Scientist: The target is an endonuclease, or one domain of it: MTRINVVPPSELHDKHLLAEYRELPRVFGASKKWHARGGRVRDLPKTYRLGKGHVLFFYDKLQFCFSRQMAIYKECKRRGFNVQYAPSHDLIGWAPNYLLGNYLPTRAALRINRQRIRERLATMKA

The starting design is a 65-residue minibinder: MDLAREALMAAMYADDSDEFVRLALAAFRSGEIDGKQLRGYAGSFRFQMSEEDFQRLLREAERRQ

In silico complex, binder last:
């Protein structure tokens, strides 16, 4: 189960796309709880990674996450999946501006993400 | 609230990538956002615009105001 991909949504198998559609929005609530607990941006992971810190990396990149959710939604609709709701602004409306960060995926992040996708596809076929 | 972000998001919510590009460049040229911010918006919205528009935003972000 992939939490947050950074590759184009068109590269995702149907099951992975639908999984991200359902799972990505969890980042907004998790970031909100972390912020309420006094979470500090300086303590967040500095790079995209798998495993520990994977979701934490995105806690201050909520503009990217929202934009990605929109792109995921559009790809789901393009494939004919029954997804009824575009992402609501309420997902990020609570957030201070410094958590509404953007993100331009690096070559390293894309390589890491594509490798995980290949591994997951291999286990699906086995 | 960041007025540039809200306008850019509204454009993409309306699926209007031409308007998004126009607003992003206007905000950059006016100094409301800097080149680092423009690159970031391009990255966040990359999959909702053409590759040509994405590369245009990256090129503009590297230019001096």
């Amino acid at each position: 189960m992939t939490r947050i991909n950074v590759v184009p949504p068109s590269e995702l198998h149907d099951k992975h796309l639908l999984a991200e559609y359902r799972e990505l929005p969890r980042v907004f609530g998790a970031s909100k709880k972390w912020h309420a607990r006094g979470g500090r941006v300086r303590d967040l992971p500095k790079t995209y990674r798998l495993g520990k810190g994977h979701v934490l990396f995105f806690y201050d990149k909520l503009q990217f996450c929202f934009s990605r959710q929109m792109a995921i939604y559009k790809e789901c609709k393009r494939r004919g999946f029954n997804v009824q709701y575009a992402p609501s602004h309420d997902l990020i409306g609570w957030a201070p501006n410094y958590l509404l960060g953007n993100y331009l995926p690096t070559r390293a992040a894309l390589r890491i993400n594509r490798q995980r996708i290949r591994e997951r596809l291999a286990t699906m076929k086995a | 609230m960041d007025l540039a972000r809200e306008a850019l998001m509204a454009a993409m919510y309306a699926d209007d990538s031409d308007e998004f590009v126009r607003l992003a460049l206007a905000a950059f040229r006016s100094g409301e956002i800097d080149g680092k911010q423009l690159r970031g918006y391009a990255g966040s919205f990359r999959f909702q615009m053409s590759e040509e528009d994405f590369q245009r935003l990256l090129r503009e972000a590297e230019r001096r105001q």

Where do they meet?

Colleague: The site spans the target's helical stretch from Q63 to K74, with V7 to P9, H89 and the loop around N102 to L104 nearby. The binder approaches mainly with its first and third helices and the loops after them. Every structure and outcome here is a model's prediction, not an experimental measurement.

Scientist: The first step is Y13M. On the binder's first helix, Y13 packs against target F66 and M70 and hydrogen-bonds to the P87 backbone. What happens?

Colleague: It ranks better and becomes the best design so far. M13 gives up the hydrogen bond and lies against target F66 and H89. A flexible, nonpolar chain may fit this patch more easily than a rigid ring.

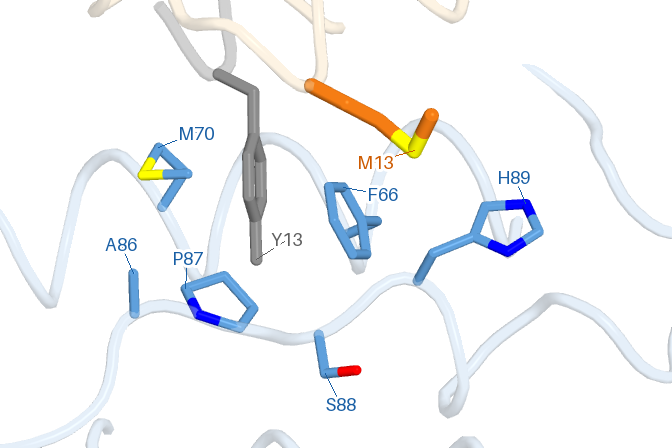
Y13M near target F66, M70, P87 and H89, with the old side chain gray, the new one orange and target residues blue. These views use one predicted model apiece and draw its polar contacts as dashes; a bond that most other predictions lack is treated as absent in the text.

Scientist: Next come two loop edits, D15L and F47W. D15 forms a salt bridge with target K74, and F47 rests on target V7, P8 and P9.

Colleague: Computed binding goes down, so neither is kept. W47 touches the same residues, while L15 trades the salt bridge for contact with target M70. The lost charge pair is a plausible cause, though the edits came together.

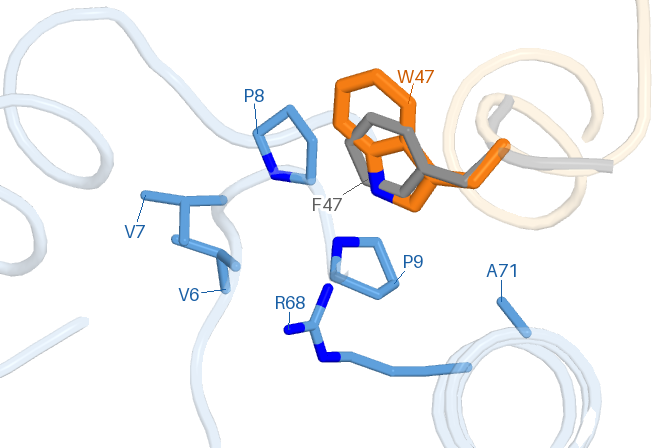
F47W beside target V6 to P9, R68 and A71.

Scientist: What about F54Y? On the fourth helix, F54 leans against target L104.

Colleague: Predicted affinity decreases sharply, and F54 stays. Tyrosine still meets L104, so the contacts don't explain it. Perhaps its hydroxyl is buried without a partner.

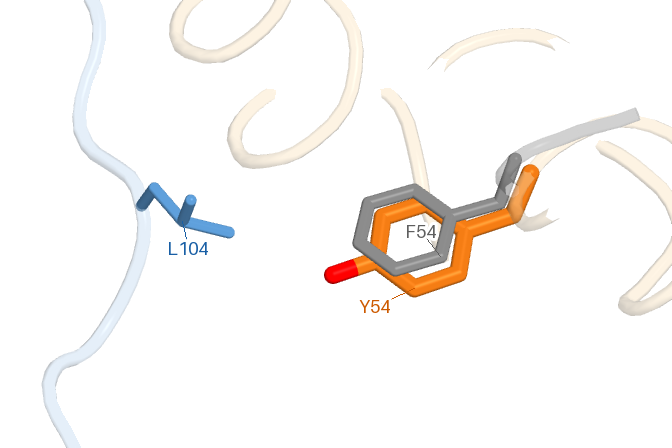
F54Y next to target L104.

Scientist: Now F47W with Q48H. F47 sits on target V7 to P9, and its loop neighbor Q48 on target M70 and A71.

Colleague: The modelled interaction gets stronger, and both edits carry forward. W47 now also reaches target V6, F64, R68 and A71. H48 keeps glutamine's packing, adds K74, and hydrogen-bonds to K74 and the S67 backbone. The rings seem to fill this region well together, but neither can take sole credit.

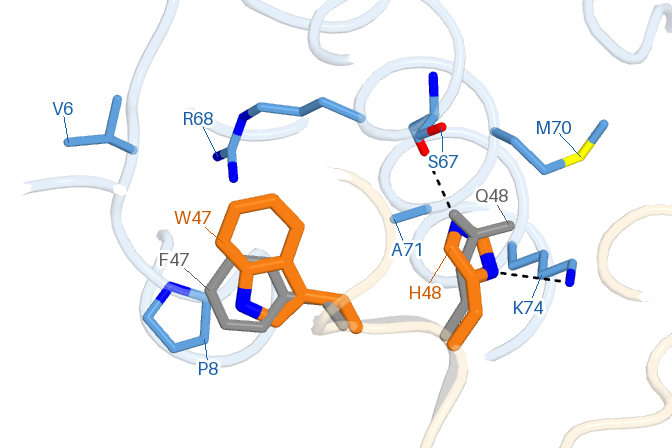
F47W and Q48H among target V6, P8, S67, R68, M70, A71 and K74.

Scientist: And D15L with H48N? Both old residues engage target K74, and H48 also touches S67, M70 and A71.

Colleague: That ranks far worse and is dropped. N48 retains the S67 backbone bond and A71 contact, and L15 meets target M70, but neither holds K74. Releasing that lysine from both sides probably hurts.

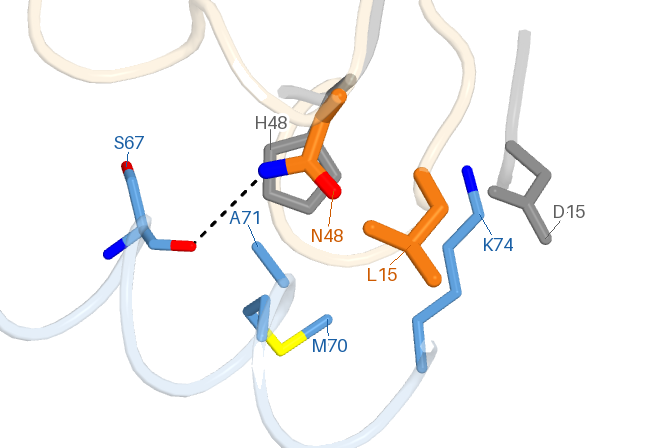
H48N and D15L around target S67, M70, A71 and K74.

Scientist: On the third helix, Q37 grazes target N102 and R39 grazes target L104. What do Q37N and R39K do?

Colleague: Computed binding is about level, so the best design so far stands. The replacements are just as peripheral, and similar chemistry at the rim apparently matters little.

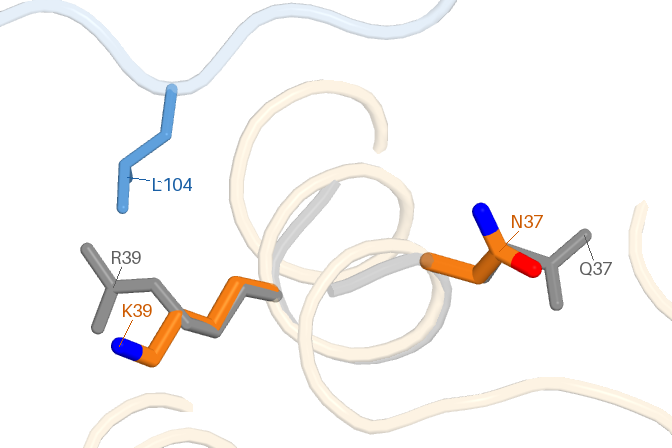
Q37N and R39K, with target L104.

Scientist: Then S44L, on the same helix. S44 nestles against target Q63, F64 and N102. It hydrogen-bonds to N102 and the Y103 backbone, and its own backbone pairs with Y103 too.

Colleague: This is expected to reduce affinity greatly, and serine stays. The variant has no reliably predicted placement on the target. Leucine is probably too bulky where the backbones come so close.

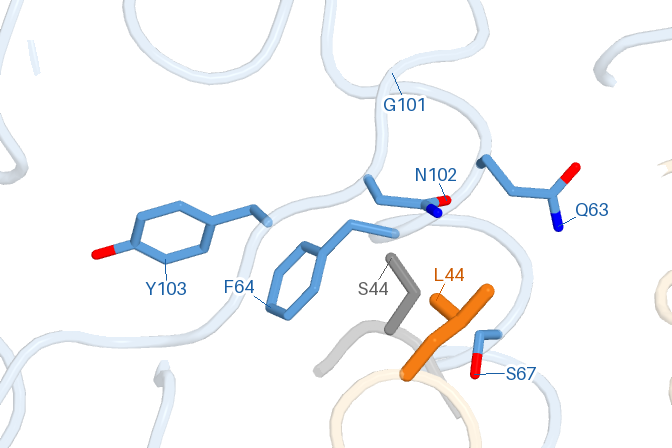
S44L amid target Q63, F64, S67 and G101 to Y103.

Scientist: How about S44N with W47F? S44 has those bonds to target N102 and Y103, while W47 spans target V6 to P9, F64, R68 and A71.

Colleague: The modelled interaction gets much weaker, and both are discarded. N44 still hydrogen-bonds, but the backbone pairing with Y103 disappears. F47 loses V6, R68 and A71. Crowding at one position and reduced coverage at the other could both contribute.

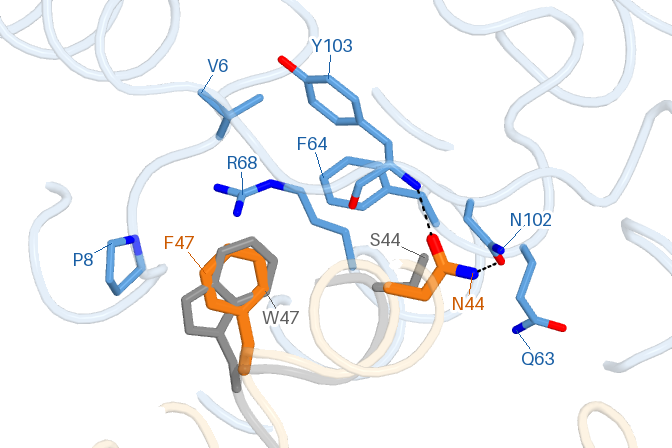
W47F and S44N with target V6, P8, Q63, F64, R68, N102 and Y103.

Scientist: Next are Y41F and R46Q. On the third helix, Y41 lies against target N102, and R46, in the following loop, has no lasting target contact.

Colleague: Predicted affinity increases, making this the best design so far. F41 still covers N102, and Q46 brushes target L104 and P105. Such small contact changes offer no clear explanation, though shedding an unpaired charge might help.

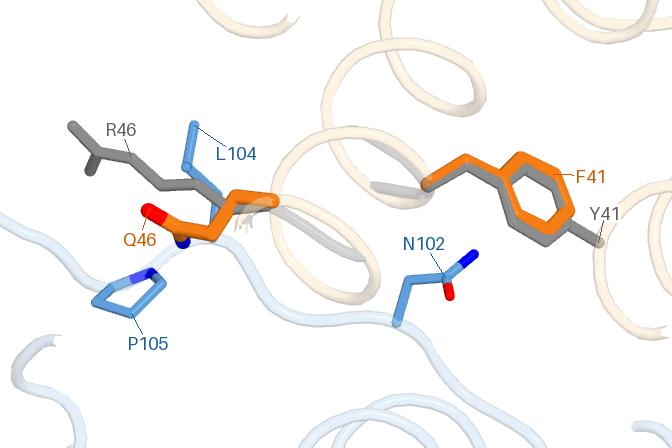
Y41F and R46Q near target N102, L104 and P105.

Scientist: What of F45R and L58F? F45, on the third helix, presses against target Q63 and S67. L58, on the fourth, only skims target L104.

Colleague: Computed binding goes down steeply, with no dependable pose, so neither is retained. Arginine may put a charge where a ring was sheltered, or the larger F58 may disturb the binder's fold.

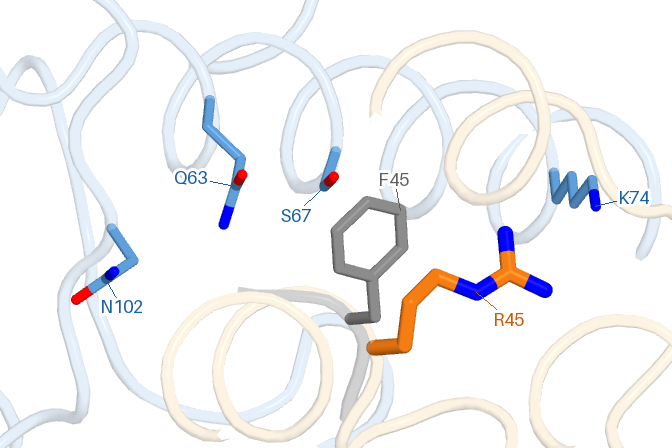
F45R with target Q63, S67, K74 and N102.

Scientist: And Q37I alone, where glutamine just reaches target N102?

Colleague: It ranks about the same and isn't adopted. I37 makes no persistent target contact, again suggesting that this position contributes little.

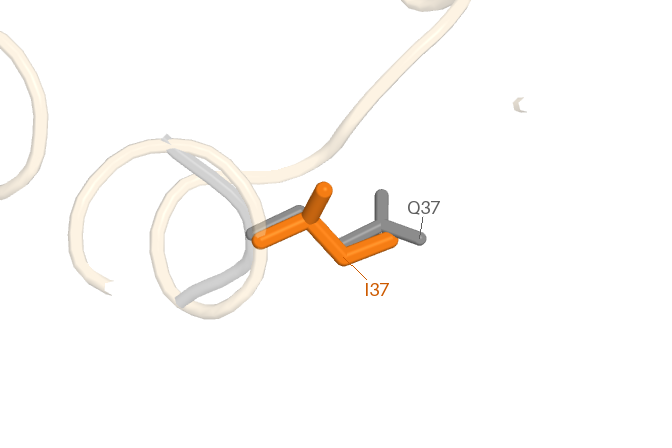
Q37I, with no target residue close enough to draw.

Scientist: Now Q46V and H48S. Q46 lightly touches target L104 and P105, while H48 engages target S67, M70, A71 and K74.

Colleague: Predicted affinity decreases a great deal, and the pair is set aside. Neither replacement stays in touch with the target, and binder M12 loses target F66. Serine's short reach is the likelier culprit, given how much histidine did, but valine may share the blame.

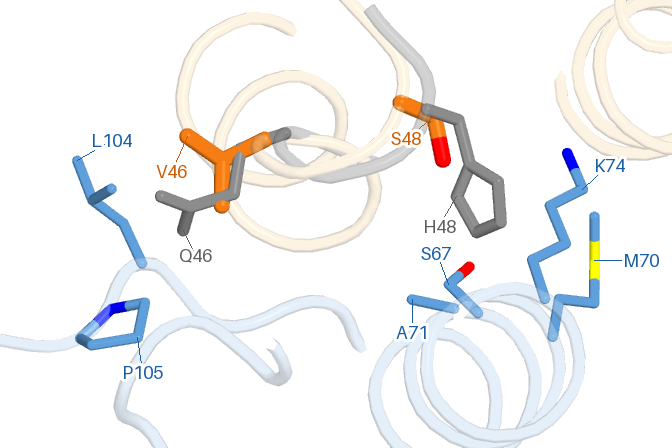
H48S and Q46V with target S67, M70, A71, K74, L104 and P105.

Scientist: What does Q46F do to that same light contact with target L104 and P105?

Colleague: It ranks worse, so Q46 remains. F46 packs against target P8, while binder W47 loses target V6 and binder M12 loses target S67. Despite some new contacts elsewhere, the added ring may nudge its neighbors out of a better fit.

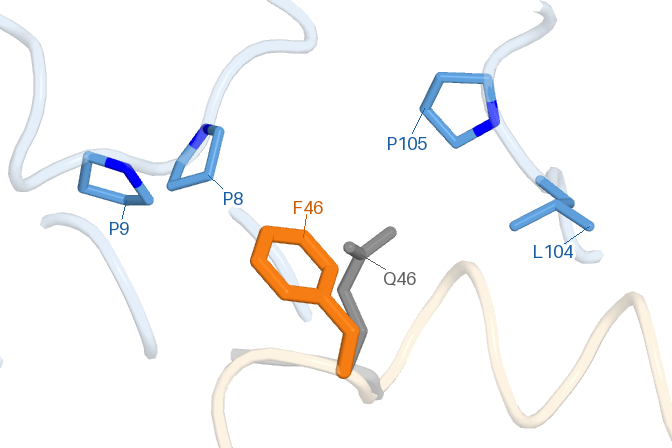
Q46F near target P8, P9, L104 and P105.

Scientist: Back on the first helix, R5 lies along target Q63 and L100. How does R5V fare?

Colleague: The modelled interaction is essentially unchanged, and the edit isn't kept. V5 falls out of contact. Binder M9 and M12 lose target F66, but M12 gains Q63 and M13 gains H89 and I92, so the helix seems to compensate by resettling.

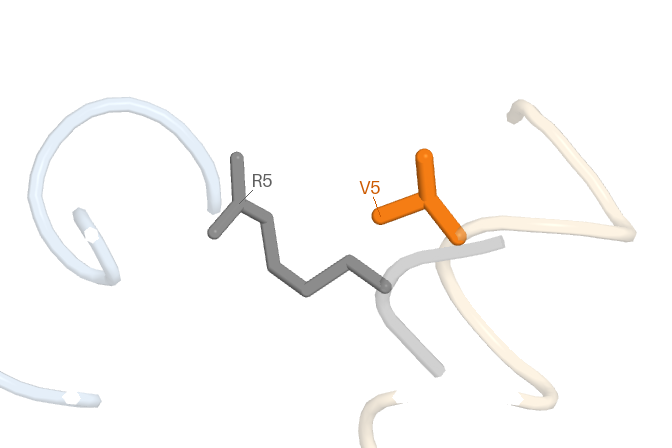
R5V, with the old binder laid onto the new pose and no target residue near enough to draw.

Scientist: Then D15P, at the loop aspartate that pairs with target K74.

Colleague: That is expected to reduce affinity substantially, so D15 stays. Proline touches K74 but cannot form a salt bridge, and new hydrogen bonds to target S67 don't make up the difference. Alongside the D15L variants, this points to the charge, although proline may also strain the loop.

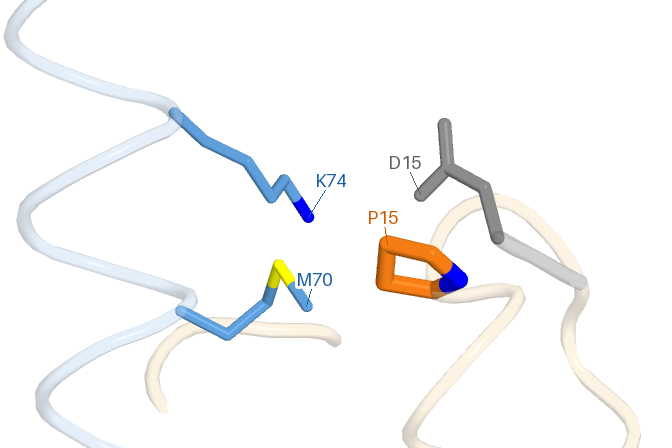
D15P beside target M70 and K74.

Scientist: What about S44A? Serine touches target Q63, F64 and N102 and has its hydrogen bonds to N102 and Y103.

Colleague: Computed binding hardly moves, and the best design so far keeps serine. A44 loses the side-chain hydrogen bonds and the Q63 contact, but preserves packing on F64 and N102 and the backbone pairing with Y103. Considering leucine and asparagine too, small size appears to matter more than the hydroxyl.

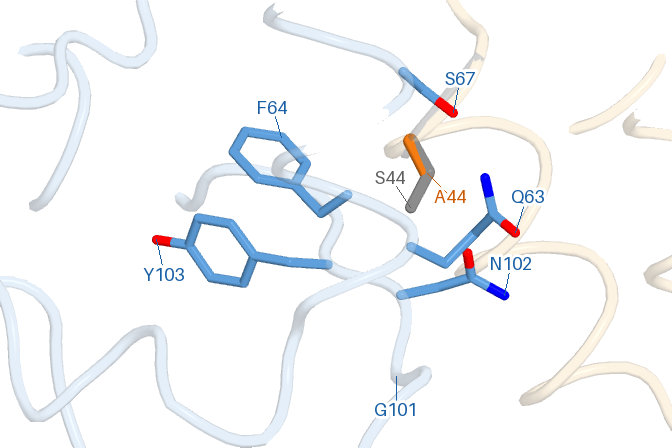
S44A amid target Q63, F64, S67 and G101 to Y103.

Scientist: Next, R5L with W47E. R5 touches target Q63 and L100, and W47 covers target V6, P8, P9, F64, R68 and A71.

Colleague: This ranks far worse and goes no further. No trustworthy bound arrangement emerges. Since valine was tolerated at position 5, I suspect the glutamate, a charged group replacing a broad ring on a mostly nonpolar surface.

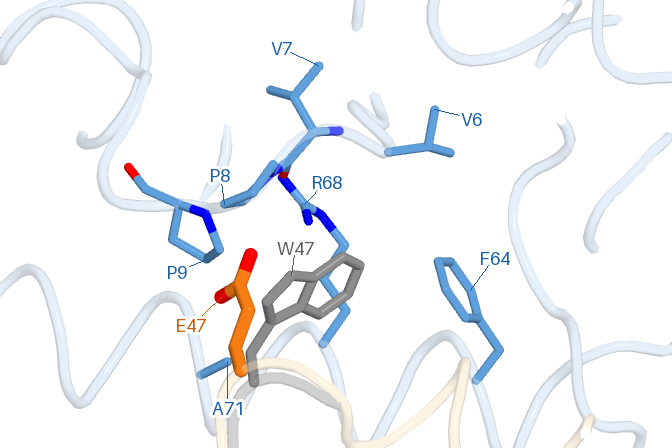
W47E laid onto the earlier design's pose, with target V6 to P9, F64, R68 and A71.

Scientist: And D2R? Near the binder's N terminus, D2 makes glancing contact with target N97.

Colleague: Predicted affinity holds about steady, and D2 is left in place. Arginine only grazes N97 as well, so charge seems unimportant at this edge.

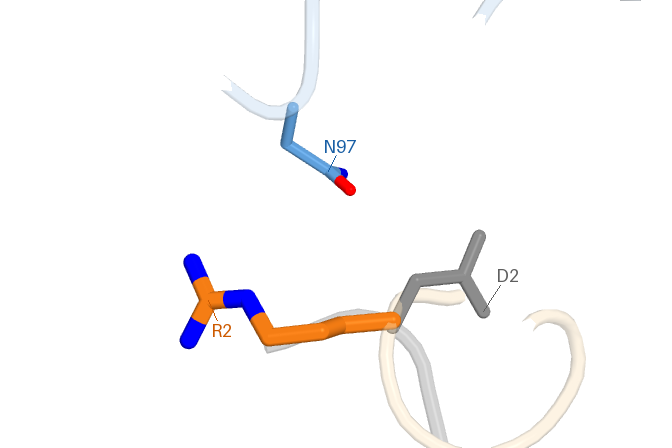
D2R near target N97.

Scientist: What about R39S and F41Y? R39 skims target L104, and F41 rests against target N102.

Colleague: They rank roughly level with the best design so far, which stands. Both positions keep their contacts, and binder L58 now packs on target L104. Either ring seems acceptable at 41, hinting that R46Q mattered more in the earlier pair, though no variant isolates it.

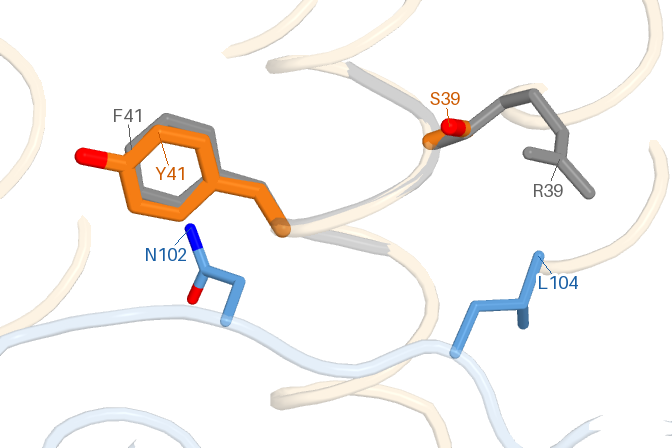
F41Y and R39S with target N102 and L104.

Scientist: Which design comes out best overall?

Colleague: The one carrying Y13M, Y41F, R46Q, F47W and Q48H. It ranks far better than the start, and its interface is predicted with confidence: MDLAREALMAAMMADDSDEFVRLALAAFRSGEIDGKQLRGFAGSFQWHMSEEDFQRLLREAERRQ

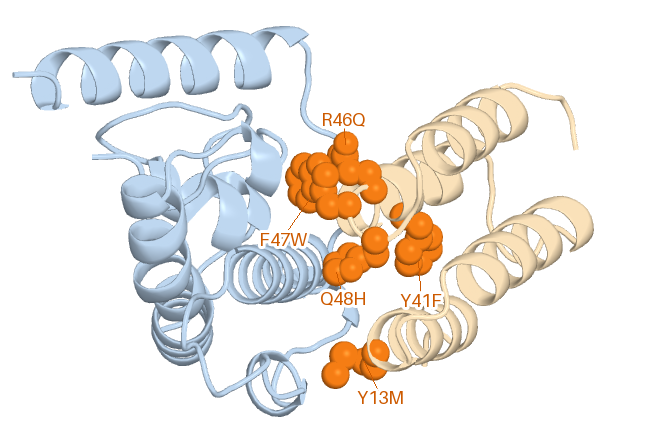
The final complex, with the target pale blue, the binder pale orange and the side chains that differ from the start as orange spheres.

Scientist: So what does this target want from a binder?

Colleague: The predictions favor tryptophan at binder position 47, spread between the target's N-terminal residues and F64, R68 and A71. Beside it they favor histidine at 48, bonding to target K74 and the S67 backbone, and aspartate at 15, pairing with that same lysine. Position 44 should be small, serine or alanine, so that its backbone can meet target Y103.

Around these, the favored design has methionines at 9, 12 and 13 covering target F66 and M70, an aromatic ring at 41 against target N102, and phenylalanines at 45 and 54, against target Q63 and S67 and target L104 respectively. Glutamine suits 46, while 2, 5, 37 and 39 look tolerant.

The predictions argue against bulk at 44, phenylalanine at 46, tyrosine at 54 and losing the charge at 15. Shrinking 47 or 48, or placing a charge at 45 or 47, also looks harmful, though that evidence comes from paired edits.